Biochemist: The target is a DinB superfamily protein from Bacteroidota: MPLNRTETQILRKHLIESLSGEKAHITFERVVADFPLNAINKKVAGIPHSPWDLVEHMRLAQRDIIDFIQNPNYREMKWPDDYWPNAETDTKTWNESIEGFMADRNALIRLIEDNSINLFAPIAHVPDYTIFREIIIMANHHSYHTGQLLYLKRVFKS

The starting minibinder is: MSTDDEKIDRMEEIAREIREILGDNADELVDEVEAMIASDDLGFALSLAERKLARLKYRAAKAQ

Structural biologist: Every structure and binding change we discuss is computed, not measured.

Biochemist: Assess whether the binder swap Y58->F damages binding to the target.

Structural biologist: It doesn't; predicted binding is stable. Either ring, on the binder's third helix, lies against H125 and P127 in a target loop, so the hydroxyl seems dispensable. The starting design remains the running best.

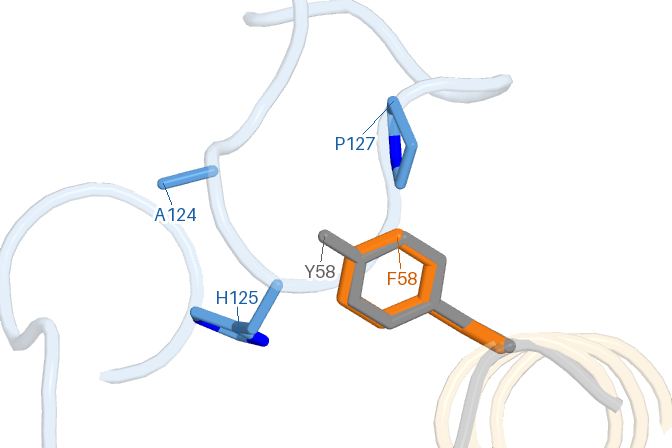
Y58->F beside target A124, H125 and P127, with the old side chain gray, the new one orange and target residues blue. Dashes in these pictures mark polar contacts in a single prediction; the text counts only contacts that most of the models share.

Biochemist: Is it true that A35->L would leave binding unaffected?

Structural biologist: Yes, essentially unaffected in the prediction. Alanine on the second helix only grazes target W79, and leucine merely brushes W79 and P80, probably too peripheral a contact to matter. We keep alanine.

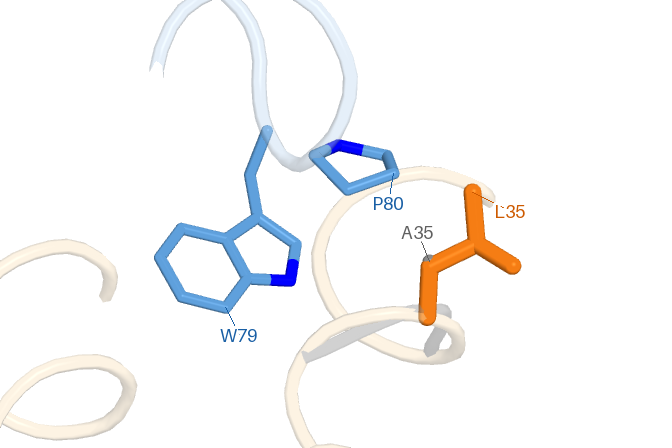
A35->L with target W79 and P80.

Biochemist: Verdict on E32->N + D41->L + R55->I?

Structural biologist: Predicted to be severely detrimental, with no reliable placement on the target. In the running best, E32 hydrogen-bonds to the backbone of target W79, D41 to target H57, H141 and H145, and R55 forms a salt bridge with target E76. Leucine and isoleucine side chains cannot supply such polar bonds, but I can't single out a culprit.

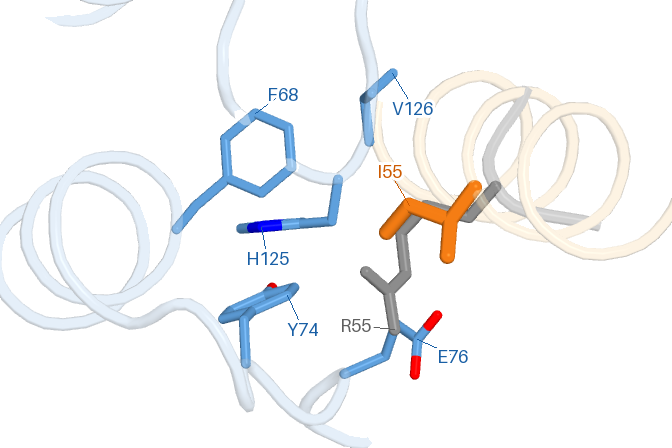
R55->I with target F68, Y74, E76, H125 and V126.

Biochemist: Consider E28->K + A35->S + F44->W. Does it raise, lower, or preserve binding?

Structural biologist: Lowers it sharply, by prediction, and the docking becomes uncertain. Binder E28 pairs with target K78, which a lysine should repel. Binder F44 nestles among target H57, A61, W79, Y83 and H141, where tryptophan may be too bulky. Either seems likelier to matter than the peripheral serine, though none is isolated.

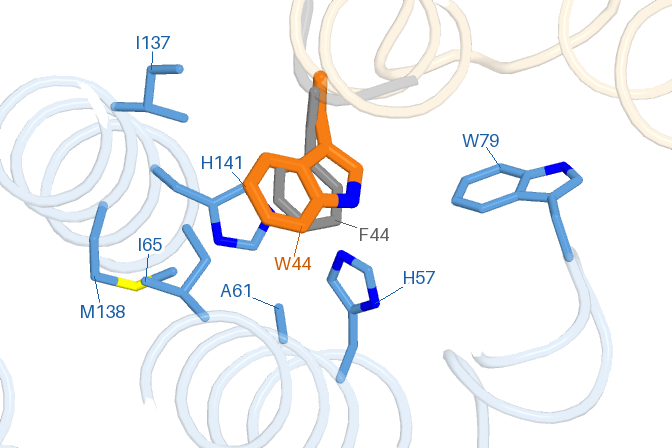
F44->W among target H57, A61, I65, W79, I137, M138 and H141.

Biochemist: Does L48->D cost us anything in binding?

Structural biologist: Yes, predicted binding falls. Leucine on the third helix rests against target W79 and Y83. Aspartate still reaches both and hydrogen-bonds to Y83, but sits near the negative target D64. Repulsion and the cost of stripping water from a charge probably outweigh that bond. Leucine stays.

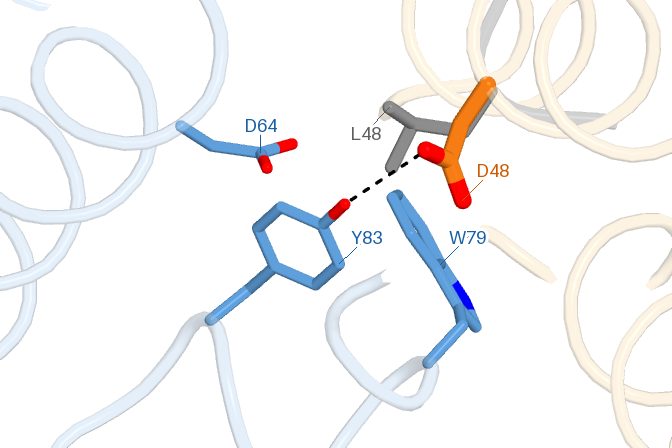
L48->D with target D64, W79 and Y83.

Biochemist: Assess whether R51->N damages binding.

Structural biologist: It doesn't; modelled binding holds. Arginine, midway along the third helix, forms salt bridges with target D64 and E134 and a hydrogen bond to target Y74. Asparagine gives those up, stays against target F68, and hydrogen-bonds to target R133 and E134. Positive charge appears optional here, but with no gain the running best is unchanged.

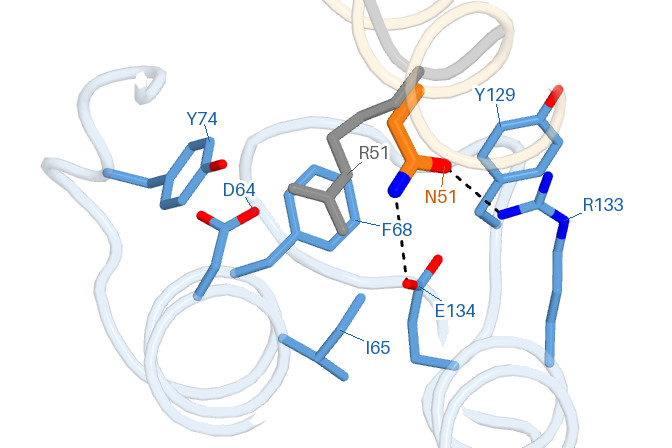
R51->N with target D64, F68, Y74, R133 and E134.

Biochemist: Is it true that R51->H would leave binding unaffected?

Structural biologist: No, predicted binding rises. Like asparagine, histidine hydrogen-bonds to target R133 and E134, but its ring also fits against target Y129 and E134, as well as F68. Combining polar bonds with a broader contact surface plausibly explains the gain. This becomes the running best.

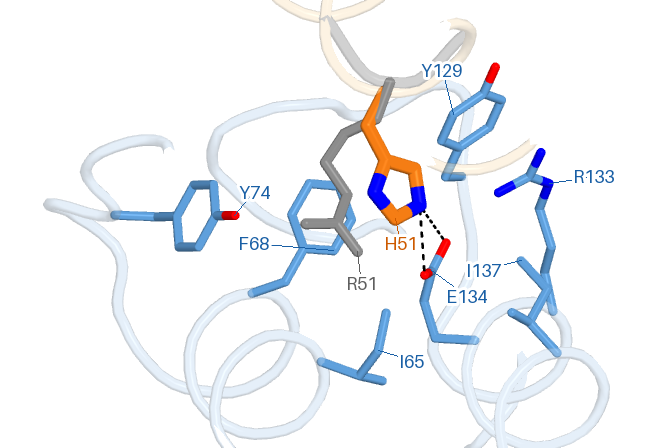
R51->H with target F68, Y129, R133 and E134.

Biochemist: Verdict on E28->G + D40->N + R55->M?

Structural biologist: Detrimental, in the prediction. Glycine loses the salt bridge to target K78, while loop position 40 stays marginal. Methionine still lies along target Y74, E76 and V126, but lacks arginine's bridge to E76 and hydrogen bonds to H125 and the Y74 backbone. Binder R59 picks up some of those bonds, apparently without compensating. We keep none of these swaps.

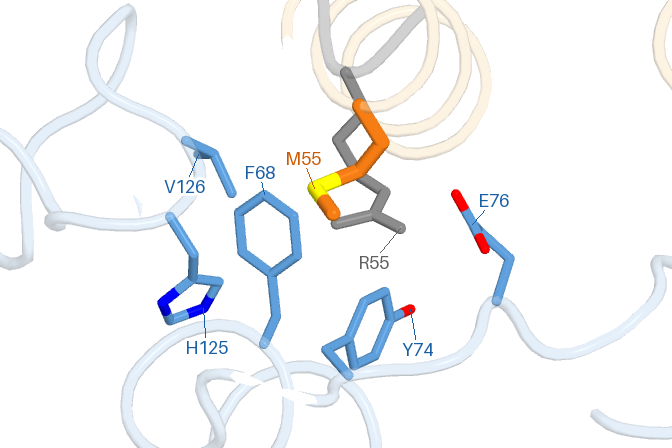
R55->M with target F68, Y74, E76, H125 and V126.

Biochemist: Consider E32->Q + K52->A + R55->L. Does it raise, lower, or preserve binding?

Structural biologist: The model has it much lower. Glutamine keeps the hydrogen bond to the target's W79 backbone. But binder K52 and R55 both lose their salt bridges to target E76, along with bonds to the M77 and Y74 backbones. Leucine's hydrophobic contacts seem a poor substitute along this polar loop, although the swaps can't be separated.

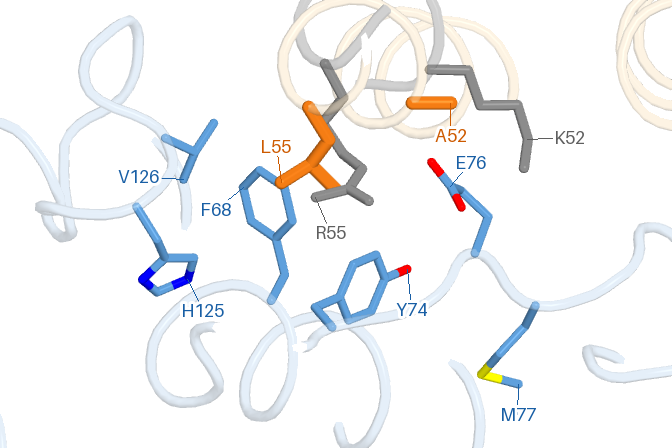
R55->L and K52->A with target F68, Y74, E76, M77 and V126.

Biochemist: Does D41->N cost us anything?

Structural biologist: Yes, binding is predicted to weaken. Aspartate, in the loop before the third helix, hydrogen-bonds to target H57, H141 and H145; asparagine only leans on target Y144. Binder F44 also loses contact with target H57, I65 and Y83. The carboxylate may suit this histidine-rich patch or help seat its neighbours, so it stays.

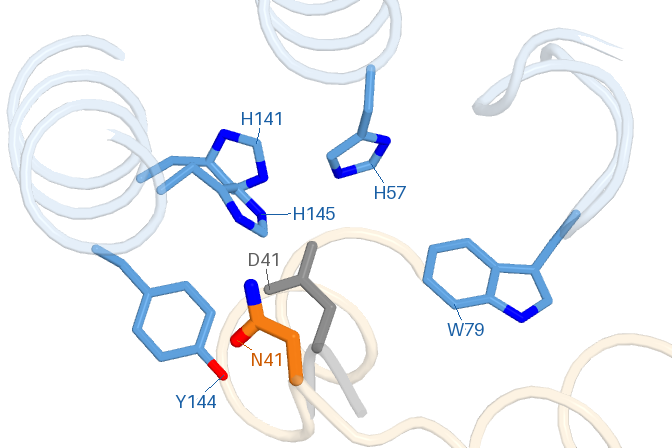
D41->N with target H57, H141, Y144 and H145.

Biochemist: Assess whether A45->M + S47->A + E50->Q damages binding.

Structural biologist: It doesn't; predicted binding improves, giving a new running best. Methionine reaches target W79, where alanine had no consistent contact. A47 meets target I137 as serine did, without a hydroxyl against that greasy side chain. Q50 trades a salt bridge with target R133 for a hydrogen bond and rests on target Y129. Better nonpolar contact may be responsible, but the credit is shared. Binder D41 loses its bonds to target H57 and H145, so those particular bonds look dispensable.

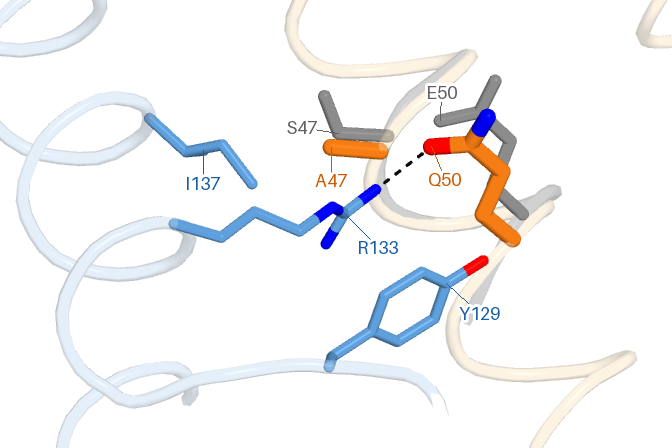
E50->Q and S47->A with target Y129, R133 and I137.

Biochemist: Is it true that E32->I + Q50->Y + H51->F would leave binding unaffected?

Structural biologist: No, predicted binding drops steeply, and no trustworthy complex emerges. Phenylalanine keeps a ring at 51 but cannot hydrogen-bond to target R133 and E134. Tyrosine adds bulk beside target Y129, and isoleucine cannot copy glutamate's bond to the target's W79 backbone. Any of these could contribute.

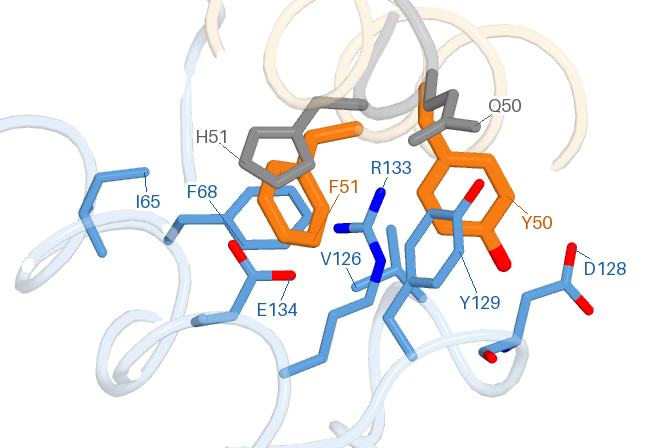
H51->F and Q50->Y, laid onto the earlier design's pose, with target F68, Y129, R133 and E134.

Biochemist: Verdict on M36->E + D40->N + Y58->F?

Structural biologist: Heavily detrimental by prediction, with the binding mode left in doubt. Y58->F was neutral alone, and binder D40 only skims target Y144. That casts suspicion on putting a charge where M36 covers target W79, though the asparagine isn't cleared.

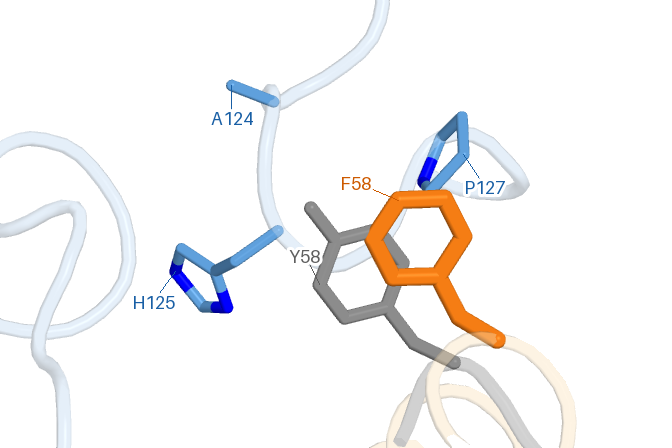
Y58->F with target A124, H125 and P127.

Biochemist: Consider A26->S + S39->D + Y58->F. Does it raise, lower, or preserve binding?

Structural biologist: Raises it, in the model, and this becomes the running best. Loop residue D39 settles against target W79, which serine only grazed. Position 26 has no regular target contact with either residue, and F58 meets target H125 and P127 as tyrosine did. Aspartate is a candidate, but these contacts don't clearly explain the gain.

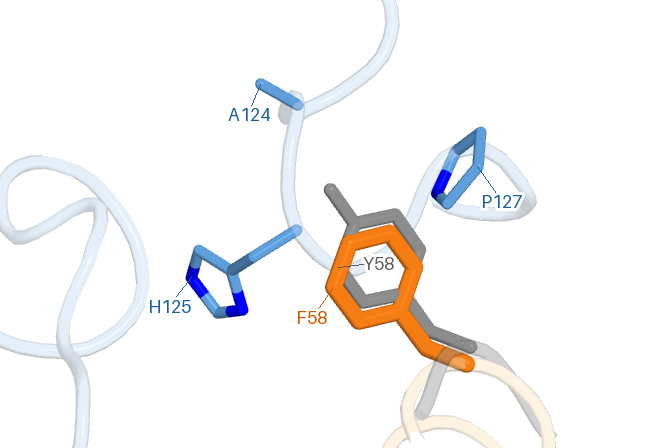
Y58->F beside target A124, H125 and P127.

Biochemist: Does D40->K + M45->I + H51->L cost us anything?

Structural biologist: Yes, a great deal of predicted binding, and the model finds no convincing arrangement. Leucine cannot make histidine's hydrogen bonds to target R133 and E134. Shorter, branched isoleucine may miss target W79, and lysine reverses a charge near target Y144. Their separate effects are unknown.

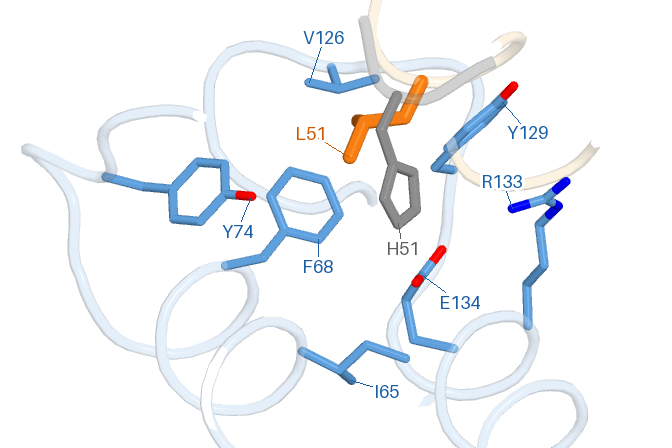
H51->L with target F68, Y129, R133 and E134.

Biochemist: Assess whether E28->W + A35->M + R59->V damages binding.

Structural biologist: It does; predicted binding suffers badly, and the pose is unresolved. In the running best, E28 pairs with target K78 and R59 with target E76. Hydrophobic replacements can form neither salt bridge, which seems a likelier cause than methionine at 35, where leucine was tolerated.

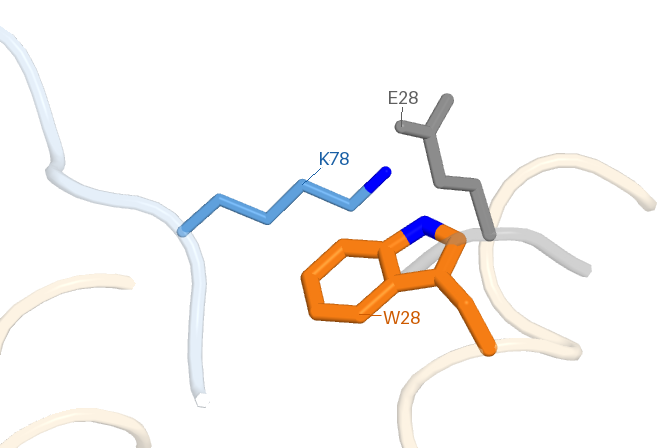
E28->W, laid onto the earlier design's pose, with target K78.

Biochemist: Is it true that L48->V + H51->W + R59->G would leave binding unaffected?

Structural biologist: No, predicted binding falls a long way. Valine touches target Y83 but no longer W79. Tryptophan keeps a hydrogen bond to target E134 and reaches target I65, yet loses target R133 and Y129. Glycine drops the bridge to target E76. These losses may add up, even though binder D41 regains bonds to target histidines.

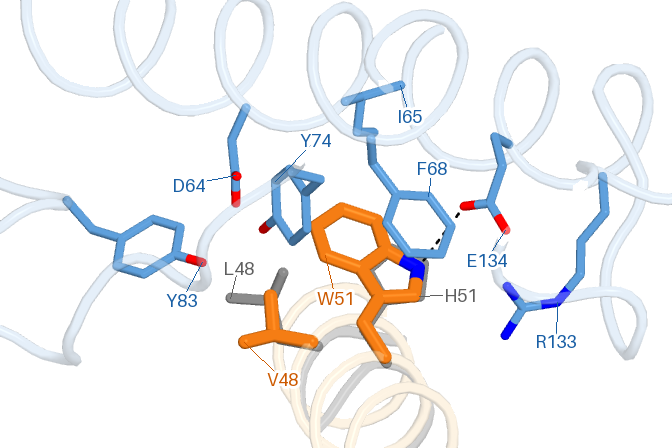
H51->W and L48->V with target I65, F68, Y83, R133 and E134.

Biochemist: Verdict on E32->D + M45->F + A47->V?

Structural biologist: Strongly detrimental, as modelled. D32 gains a salt bridge to target K78, and V47 still meets target I137. But F45 lies against target P80 and Y83 instead of W79, binder D39 shifts from W79 to target W84, and binder Q50 comes off target Y129. The bulkier side chains may push the binder out of register, though no swap is isolated.

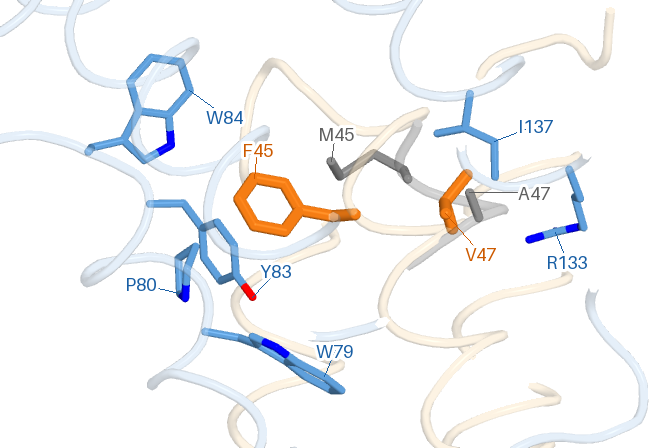
M45->F and A47->V with target W79, P80, Y83 and I137.

Biochemist: Which design comes out best overall?

Structural biologist: The one carrying A26->S + S39->D + A45->M + S47->A + E50->Q + R51->H + Y58->F. It has a confidently modelled interface and is predicted to bind far better than the start. Its sequence is: MSTDDEKIDRMEEIAREIREILGDNSDELVDEVEAMIADDDLGFMLALAQHKLARLKFRAAKAQ

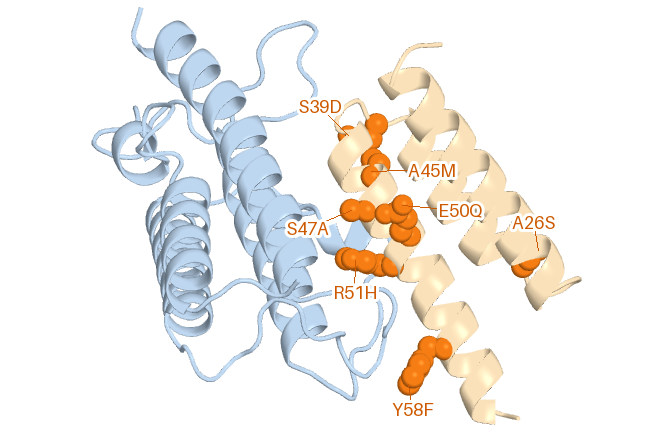
The whole final complex, with the target pale blue, the binder pale orange and side chains that differ from the start as orange spheres.

Biochemist: What does this target want from a binder?

Structural biologist: The predictions favor a hydrophobic centre with polar partners around it. Binder M36, M45 and L48 cover target W79, F44 fits against target A61, I137 and H141, and small A47 meets I137. At 51 they favor histidine, a compact ring that hydrogen-bonds to target R133 and E134, with Q50 alongside against target Y129. At 58, either phenylalanine or tyrosine suits target H125 and P127.

Around that centre, they favor acidic E28 opposite target K78, basic K52, R55 and R59 near target E76 and its neighbouring backbone, and aspartate over asparagine at 41.

The clearest things to avoid are a negative charge at 48 and an amide at 41. Variants with large or purely hydrophobic residues at 51, extra bulk at 44 or at 45 and 47, or missing salt-bridge partners also fare poorly in the predictions, but those swaps come in groups, so each warning is less certain.